# Mutations in an antibody Fv modelled against a Pseudomonas thioredoxin family protein

The target was a thioredoxin family protein from Pseudomonas.

Target sequence: MSIYCDDESFAAKVLKSTTPVLVFFTAEWCGPCKAIAPRLHMLEDLYIARFELCIVDVDISQSIVAQYSIRAMPTVILFKDGNIITRIEGADLEKIKSTLAANL

Starting Fv, with heavy (H:) and light (L:) chains each numbered sequentially and target residues left unprefixed: VH: QVQLQQSDAELVKPGASVKISCKASGYTFTDYDIHWVKQKPEQGLEWIGYILPDLGAAKYNEKFKGKATLTADKSSSTAYMQLNSLTSEDSAVYFCKMGWRGYWGQGTTLTVSS VL: DIVMTQSQKFMSTSLGNRVSVTCKASQNVRKSLAWFQQKPGQSPKTLIYSASTRASGVPDRFTGSGSGTDFTLTINNVQSEDLAEYFCQQEIYYPFTFGGGTKLEIK

Modelled complex:
Amino acid sequence: MSIYCDDESFAAKVLKSTTPVLVFFTAEWCGPCKAIAPRLHMLEDLYIARFELCIVDVDISQSIVAQYSIRAMPTVILFKDGNIITRIEGADLEKIKSTLAANL
Amino acid sequence: QVQLQQSDAELVKPGASVKISCKASGYTFTDYDIHWVKQKPEQGLEWIGYILPDLGAAKYNEKFKGKATLTADKSSSTAYMQLNSLTSEDSAVYFCKMGWRGYWGQGTTLTVSS
Amino acid sequence: DIVMTQSQKFMSTSLGNRVSVTCKASQNVRKSLAWFQQKPGQSPKTLIYSASTRASGVPDRFTGSGSGTDFTLTINNVQSEDLAEYFCQQEIYYPFTFGGGTKLEIK
């Protein structure tokens, strides 16, 4: 099952996670988000539990969107031990892959 | 004009393998997933899996693991599905489909005759 | 696997009428639901994605509604070319399962 995070679950699933978490900010109206999503799910499979993918719907989780100043779609943020490691704006799969390789 | 052009109908014997092609045009082949769908007469549609041409990686419906192998050739913008160890239950029309925007290939009829 | 149920296998209507094709998911699939039309002897055609967004070139008499588990495709002012089978598919949880289909007959 895909992991969705909302305003109520974000702290437990992301900030308190002992596993690195790639947070994917997406929406149903976002074409580039829909194109990159299966790639992010595939990367999660290939890394075999070395990180978790957490999906945030920006139309539902407005507090998280405001807290992290999400201004571009998609945006991904890599969290490790509750800290932001990297923020990537746009559907930049190569930069996402490089970030995972460098930090996992 | 997005187009997915599939290979011609196949008539094969039980136990054989077949490789069905799906040539994409009108968009950047590596940007999107290509899905494969099985349709038997009077039985509706089954999702087989998809291939990510840029990564060369596929995800499968567990029911089709070992039966189907999905690949892609970026240089020819062509996705492939190989079906192994064919039986009469594999006789169907097989479609490729672009994952976003919903374009479908014309279908490839596979007949496995015993 | 998520079971997608189209309870009406067969529906019959007259030109100009409104019909509703229903689809029920065994689990919450949010808005990740597509509707396809398949005319006899043809490949499927995408009508609706994301529960309610019409695909390019689809007449506005086709509308999709619902979220979660209960979804409806509504065809207003049914035309003779709407003779087809209609399928739903959820696109959020693997494997991406289809409904059993609803055949629309036009008197």

All structures and changes in binding were computed, and none was measured.

1. The first mutant was H:Pro53→Val + L:Ile92→Leu. H:Pro53, in CDR-H2, had only grazed Arg39, while L:Ile92, in CDR-L3, lay against Tyr4 on a target strand. Versus the running best, still the starting design, it was predicted to be a far weaker binder. It could not be placed reliably on the target. Proline restricts the backbone, so its removal may have loosened CDR-H2, although either mutation could have been responsible.

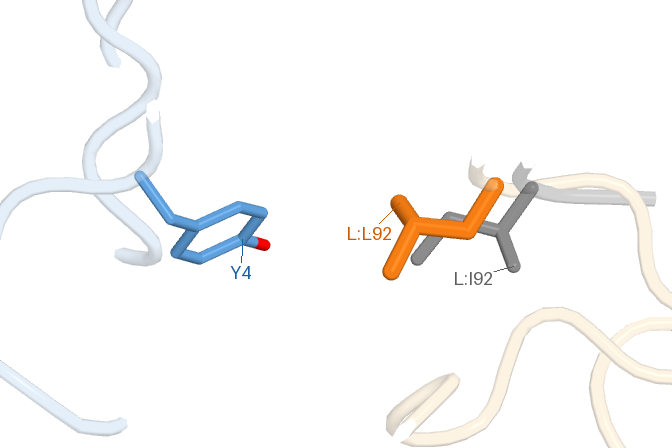
L:Ile92→Leu beside Tyr4, with the old side chain in gray, the new one in orange and the target in blue. Each close-up shows one of several predicted models, with close polar atoms joined by dashes; the discussion ignores those that don't recur across predictions.

2. In H:Asp54→Asn + L:Ser32→His, the original aspartate had formed a salt bridge with helical Arg39, and the CDR-L1 serine a hydrogen bond with Glu28 in a target loop. The model expected binding to fall sharply, and gave no dependable complex. Asparagine resembles aspartate in shape but lacks the charge a salt bridge requires, and histidine may have been too large for the serine's place.

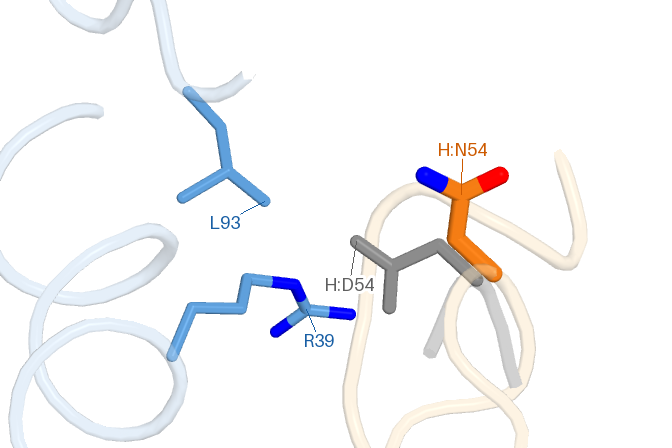
H:Asp54→Asn near Arg39 and Leu93, overlaid on the earlier design's pose.

3. H:Tyr32→Arg + H:Asp54→Pro replaced the same aspartate and a CDR-H1 tyrosine that had rested on Ala35 and made a backbone hydrogen bond with Arg39. Predicted binding went down steeply, and the binding mode became uncertain. Removing an acid while adding a base plausibly made this surface less hospitable to the positive charge of Arg39.

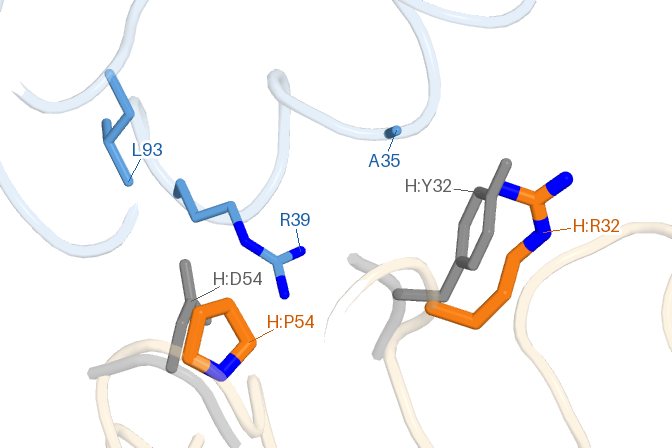
H:Tyr32→Arg + H:Asp54→Pro with Ala35, Arg39 and Leu93, superposed on the earlier pose.

4. H:Tyr50→His + H:Ala58→Ser altered two CDR-H2 residues, the first packed against Pro38 and the second at the fringe of Met42. The pair greatly impaired modelled binding, leaving no trustworthy arrangement to inspect. Aromatic rings pack well against proline, and the smaller, more polar histidine may have covered Pro38 less effectively.

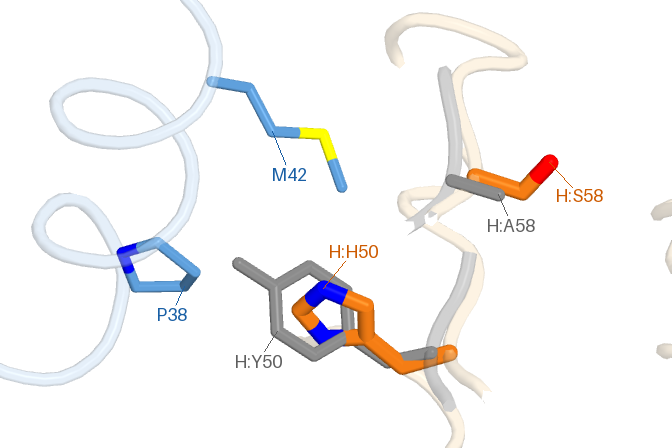
H:Tyr50→His + H:Ala58→Ser beside Pro38 and Met42.

5. In H:Leu55→Phe + L:Glu91→His, the CDR-H2 leucine had contacted Arg39, Met42 and Lys97, whereas the CDR-L3 glutamate had no consistent partner on the target. Against the running best, this mutant was predicted to bind much more weakly. Its position was unresolved. A rigid ring may have fitted poorly among those long side chains, though an indirect effect of losing the glutamate remained possible.

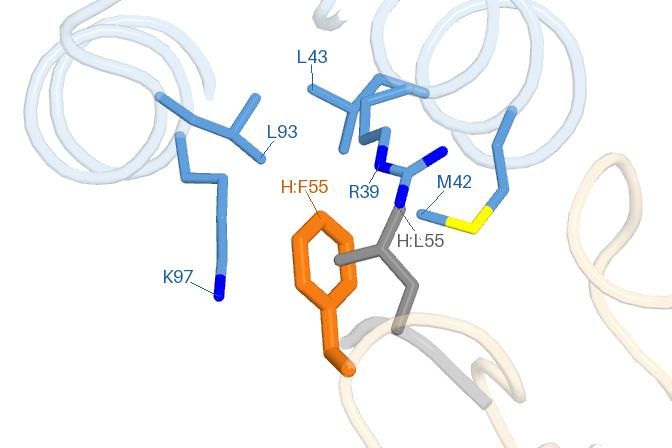
H:Leu55→Phe among Arg39, Met42, Leu43, Leu93 and Lys97.

6. H:Tyr32→Glu + H:Leu52→Met changed the tyrosine on Ala35 and a CDR-H2 leucine that spanned Pro38, Arg39 and Met42. The model anticipated a large drop in binding and settled on no convincing orientation. Neither charge tried at H:32 had succeeded, which hinted at a need for the aromatic ring. Methionine might also have lacked the branched shape that suited H:52.

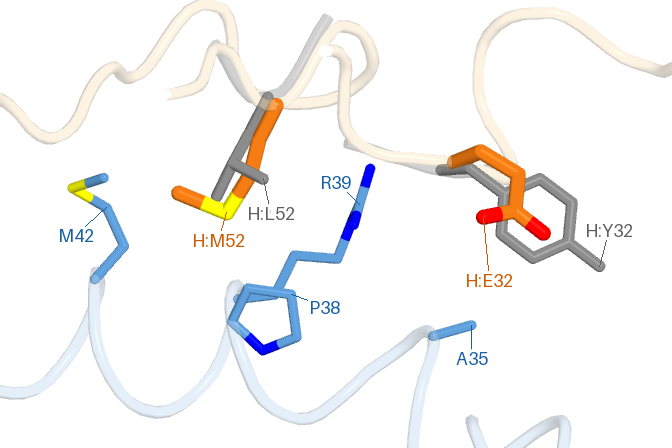
H:Tyr32→Glu + H:Leu52→Met with Ala35, Pro38, Arg39 and Met42, mapped onto the earlier pose.

7. H:Ala58→Trp + L:Arg30→Tyr placed aromatic residues where the alanine had brushed Met42 and the CDR-L1 arginine had lain against Tyr4. Computed binding went down heavily, with no well-defined complex. Tryptophan may have crowded the edge of CDR-H2, or tyrosine may have been a poor substitute for a flexible, positive side chain beside the target's ring.

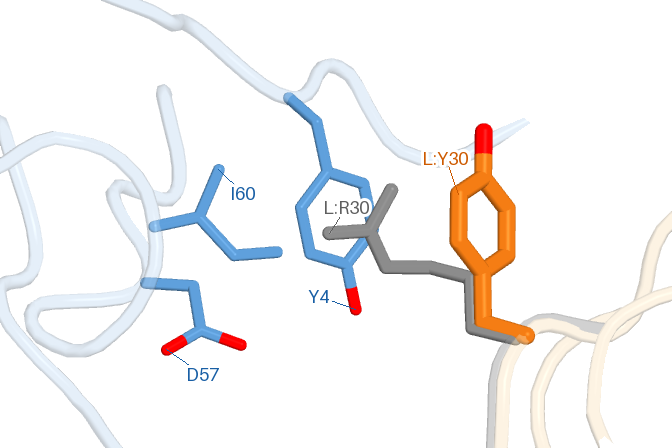
L:Arg30→Tyr near Tyr4, Asp57 and Ile60, overlaid on the earlier pose.

8. H:Leu55→Met + H:Arg101→Glu revisited the leucine touching Arg39, Met42 and Lys97, and reversed the charge of a CDR-H3 residue with no persistent target contact. The pair improved predicted binding and became the running best. H:Met55 kept Arg39 and Met42 but reached Leu43 in place of Lys97, while contact with Ala35 passed from H:Tyr32 to H:Trp100. A flexible nonpolar chain may have followed the helix surface better than leucine or phenylalanine. H:Glu101 also stayed clear of the target, but its contribution could not be separated from the methionine's.

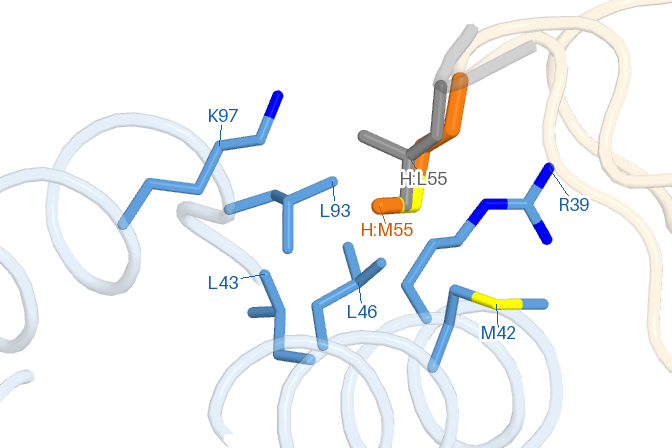
H:Leu55→Met among Arg39, Met42, Leu43, Leu46, Leu93 and Lys97.

9. L:Tyr94→Thr + L:Phe96→His changed two CDR-L3 aromatics, of which the tyrosine had just reached His41 and the phenylalanine had no regular target contact. Versus the running best, the mutant was predicted to be the stronger binder, and both mutations were carried forward alongside the previous two. Neither new residue engaged the target steadily, so the contacts did not explain the gain.

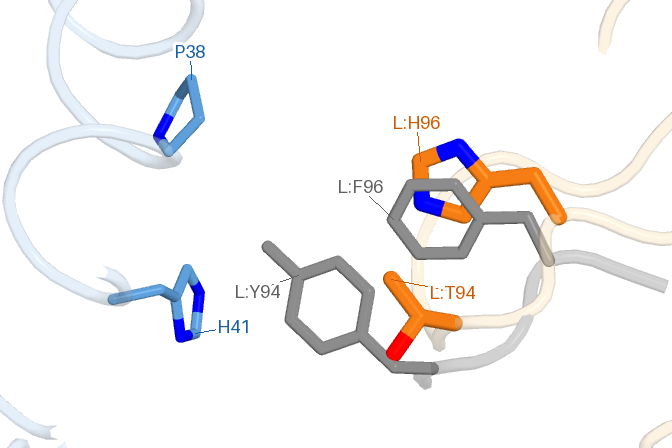
L:Tyr94→Thr + L:Phe96→His near Pro38 and His41.

10. L:Ser32→Ala + L:Ile92→Leu replaced the serine hydrogen-bonded to Glu28 and the isoleucine against Tyr4. The model expected binding to fall a long way. L:Leu92 still met Tyr4, but L:Ala32 lost its hold on Glu28, and the Ala35 contact reverted from H:Trp100 to H:Tyr32. The missing hydroxyl was the likeliest cause, although the leucine had also been present in the first mutant and could not be cleared.

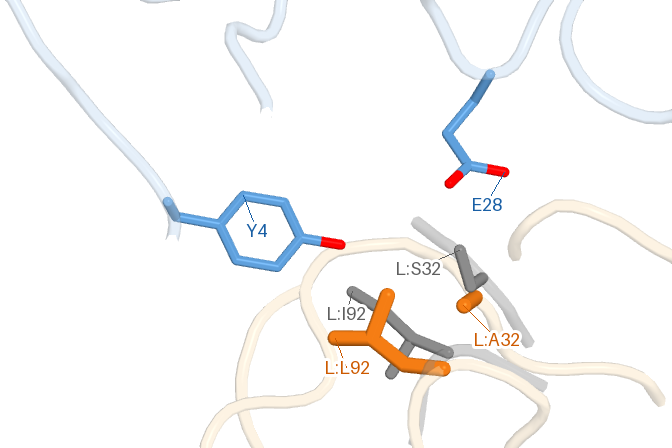
L:Ser32→Ala + L:Ile92→Leu beside Tyr4 and Glu28.

11. H:Asp54→Phe + L:Ser32→Ala put nonpolar residues in place of the polar partners of Arg39 and Glu28. Predicted binding went down drastically, and no credible docking emerged. Neither replacement could form a side-chain hydrogen bond, so two charged target residues were probably left less well satisfied.

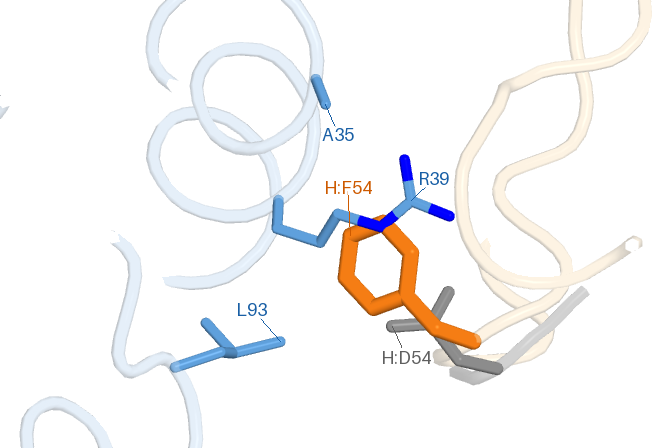
H:Asp54→Phe near Ala35, Arg39 and Leu93, superposed on the earlier pose.

12. H:Asp54→Asn + L:Arg30→Leu neutralized the aspartate paired with Arg39 and the arginine lying on Tyr4. Together they severely impaired computed binding, and the Fv's placement was doubtful. The asparagine had now fared badly with two different companions, consistent with a need for negative charge at H:54, though the loss of the arginine may have added to the effect.

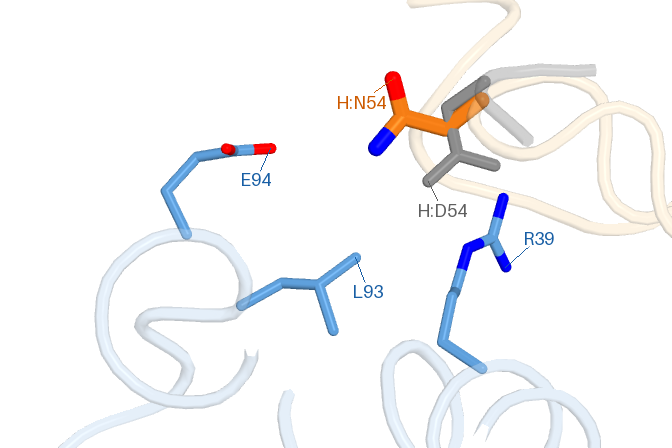
H:Asp54→Asn with Arg39, Leu93 and Glu94, mapped onto the earlier pose.

13. H:Leu52→Arg + H:Asp54→Asn changed two neighbors of Arg39, the leucine that also covered Pro38 and Met42 and the salt-bridging aspartate. Relative to the running best, the mutant was predicted to be far weaker. No reliable interface was obtained. Arginine would have brought positive charge onto a largely nonpolar patch beside Arg39, just as the compensating acid was removed.

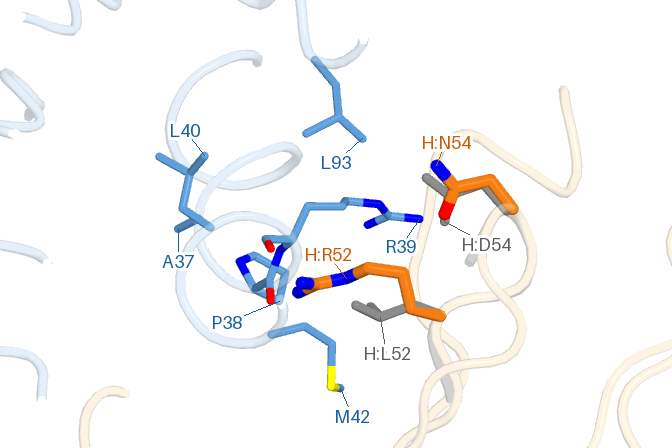
H:Leu52→Arg + H:Asp54→Asn near Pro38, Arg39 and Met42, overlaid on the earlier pose.

14. H:Leu52→Gln + H:Trp100→Tyr altered the same leucine and the CDR-H3 tryptophan that lay across Gly31, Lys34 and Ala35. The model expected a major loss of binding and left the geometry unsettled. The failure of methionine, arginine and glutamine mutants suggested that H:52 favored a compact, branched hydrophobe. Tyrosine may also have covered less of the helix than tryptophan.

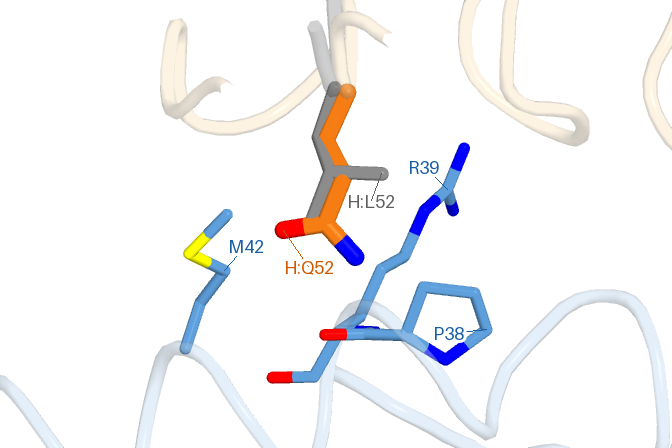
H:Leu52→Gln beside Pro38, Arg39 and Met42.

15. In H:Asp33→Thr + H:Tyr50→Ser, the CDR-H1 aspartate had lightly touched Pro38 and Arg39, and the tyrosine had packed against Pro38. Modelled binding went down greatly, without a clear bound arrangement. Serine, like histidine before it, probably could not replace the broad ring over Pro38, while threonine removed a negative charge near Arg39.

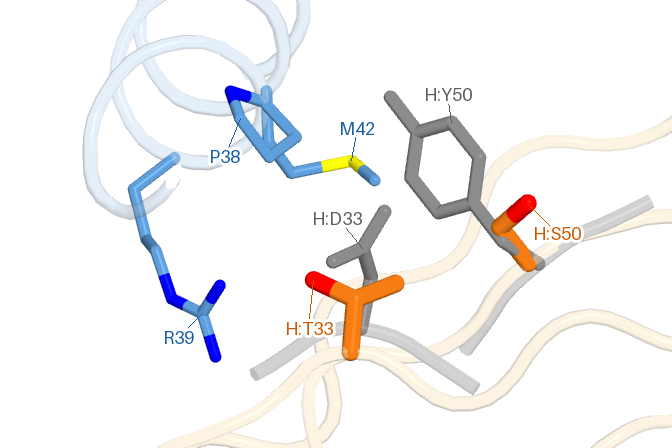
H:Asp33→Thr + H:Tyr50→Ser with Pro38, Arg39 and Met42, superposed on the earlier pose.

The best design overall was the ninth mutant, carrying H:Leu55→Met + H:Arg101→Glu + L:Tyr94→Thr + L:Phe96→His. It was predicted to bind far better than the starting design, with moderate confidence in its interface.

Final sequence: VH: QVQLQQSDAELVKPGASVKISCKASGYTFTDYDIHWVKQKPEQGLEWIGYILPDMGAAKYNEKFKGKATLTADKSSSTAYMQLNSLTSEDSAVYFCKMGWEGYWGQGTTLTVSS VL: DIVMTQSQKFMSTSLGNRVSVTCKASQNVRKSLAWFQQKPGQSPKTLIYSASTRASGVPDRFTGSGSGTDFTLTINNVQSEDLAEYFCQQEIYTPHTFGGGTKLEIK

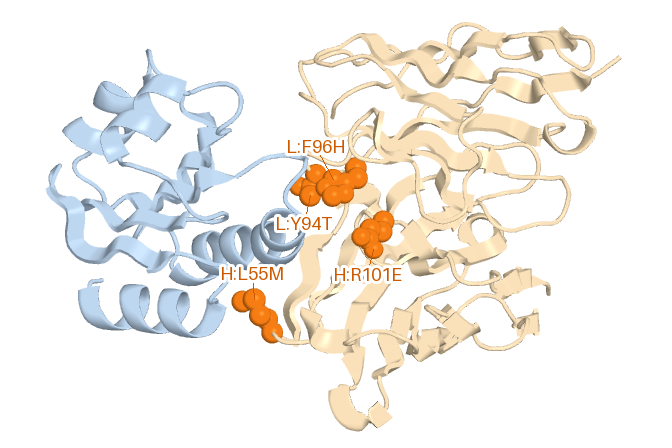
The final complex, with the target in pale blue, the binder in pale orange and side chains that differ from the start as orange spheres.

Because mutations always came in pairs, the preferences at single positions remained inferences. The predictions favored a binder that covered the helical face around Pro38, Arg39 and Met42 with an aromatic ring at H:50, leucine at H:52 and a flexible methionine at H:55 extending to Leu43. They favored an acid at H:54 for Arg39, which also made backbone hydrogen bonds with H:Thr30 and H:Tyr32, and the broad ring of H:Trp100 over Gly31, Lys34 and Ala35. In the light chain, they favored a small hydroxyl-bearing residue at L:32 for Glu28, with L:Arg30 and L:Ile92 against Tyr4. The salt bridge from H:Lys59 to Asp45 and the hydrogen bonds from L:Ser50 to Glu28 and Lys34 persisted but were never tested.

The predictions argued against removing the H:54 charge or the L:32 hydroxyl, adding positive charge near Arg39, shrinking the aromatics at H:50 and H:100, replacing H:Tyr32, H:Leu52 or H:Pro53, and placing bulky rings at H:55 or H:58. The favored design kept the main polar contacts intact and differed only at H:55 and at CDR3 positions with little or no direct contact with the target.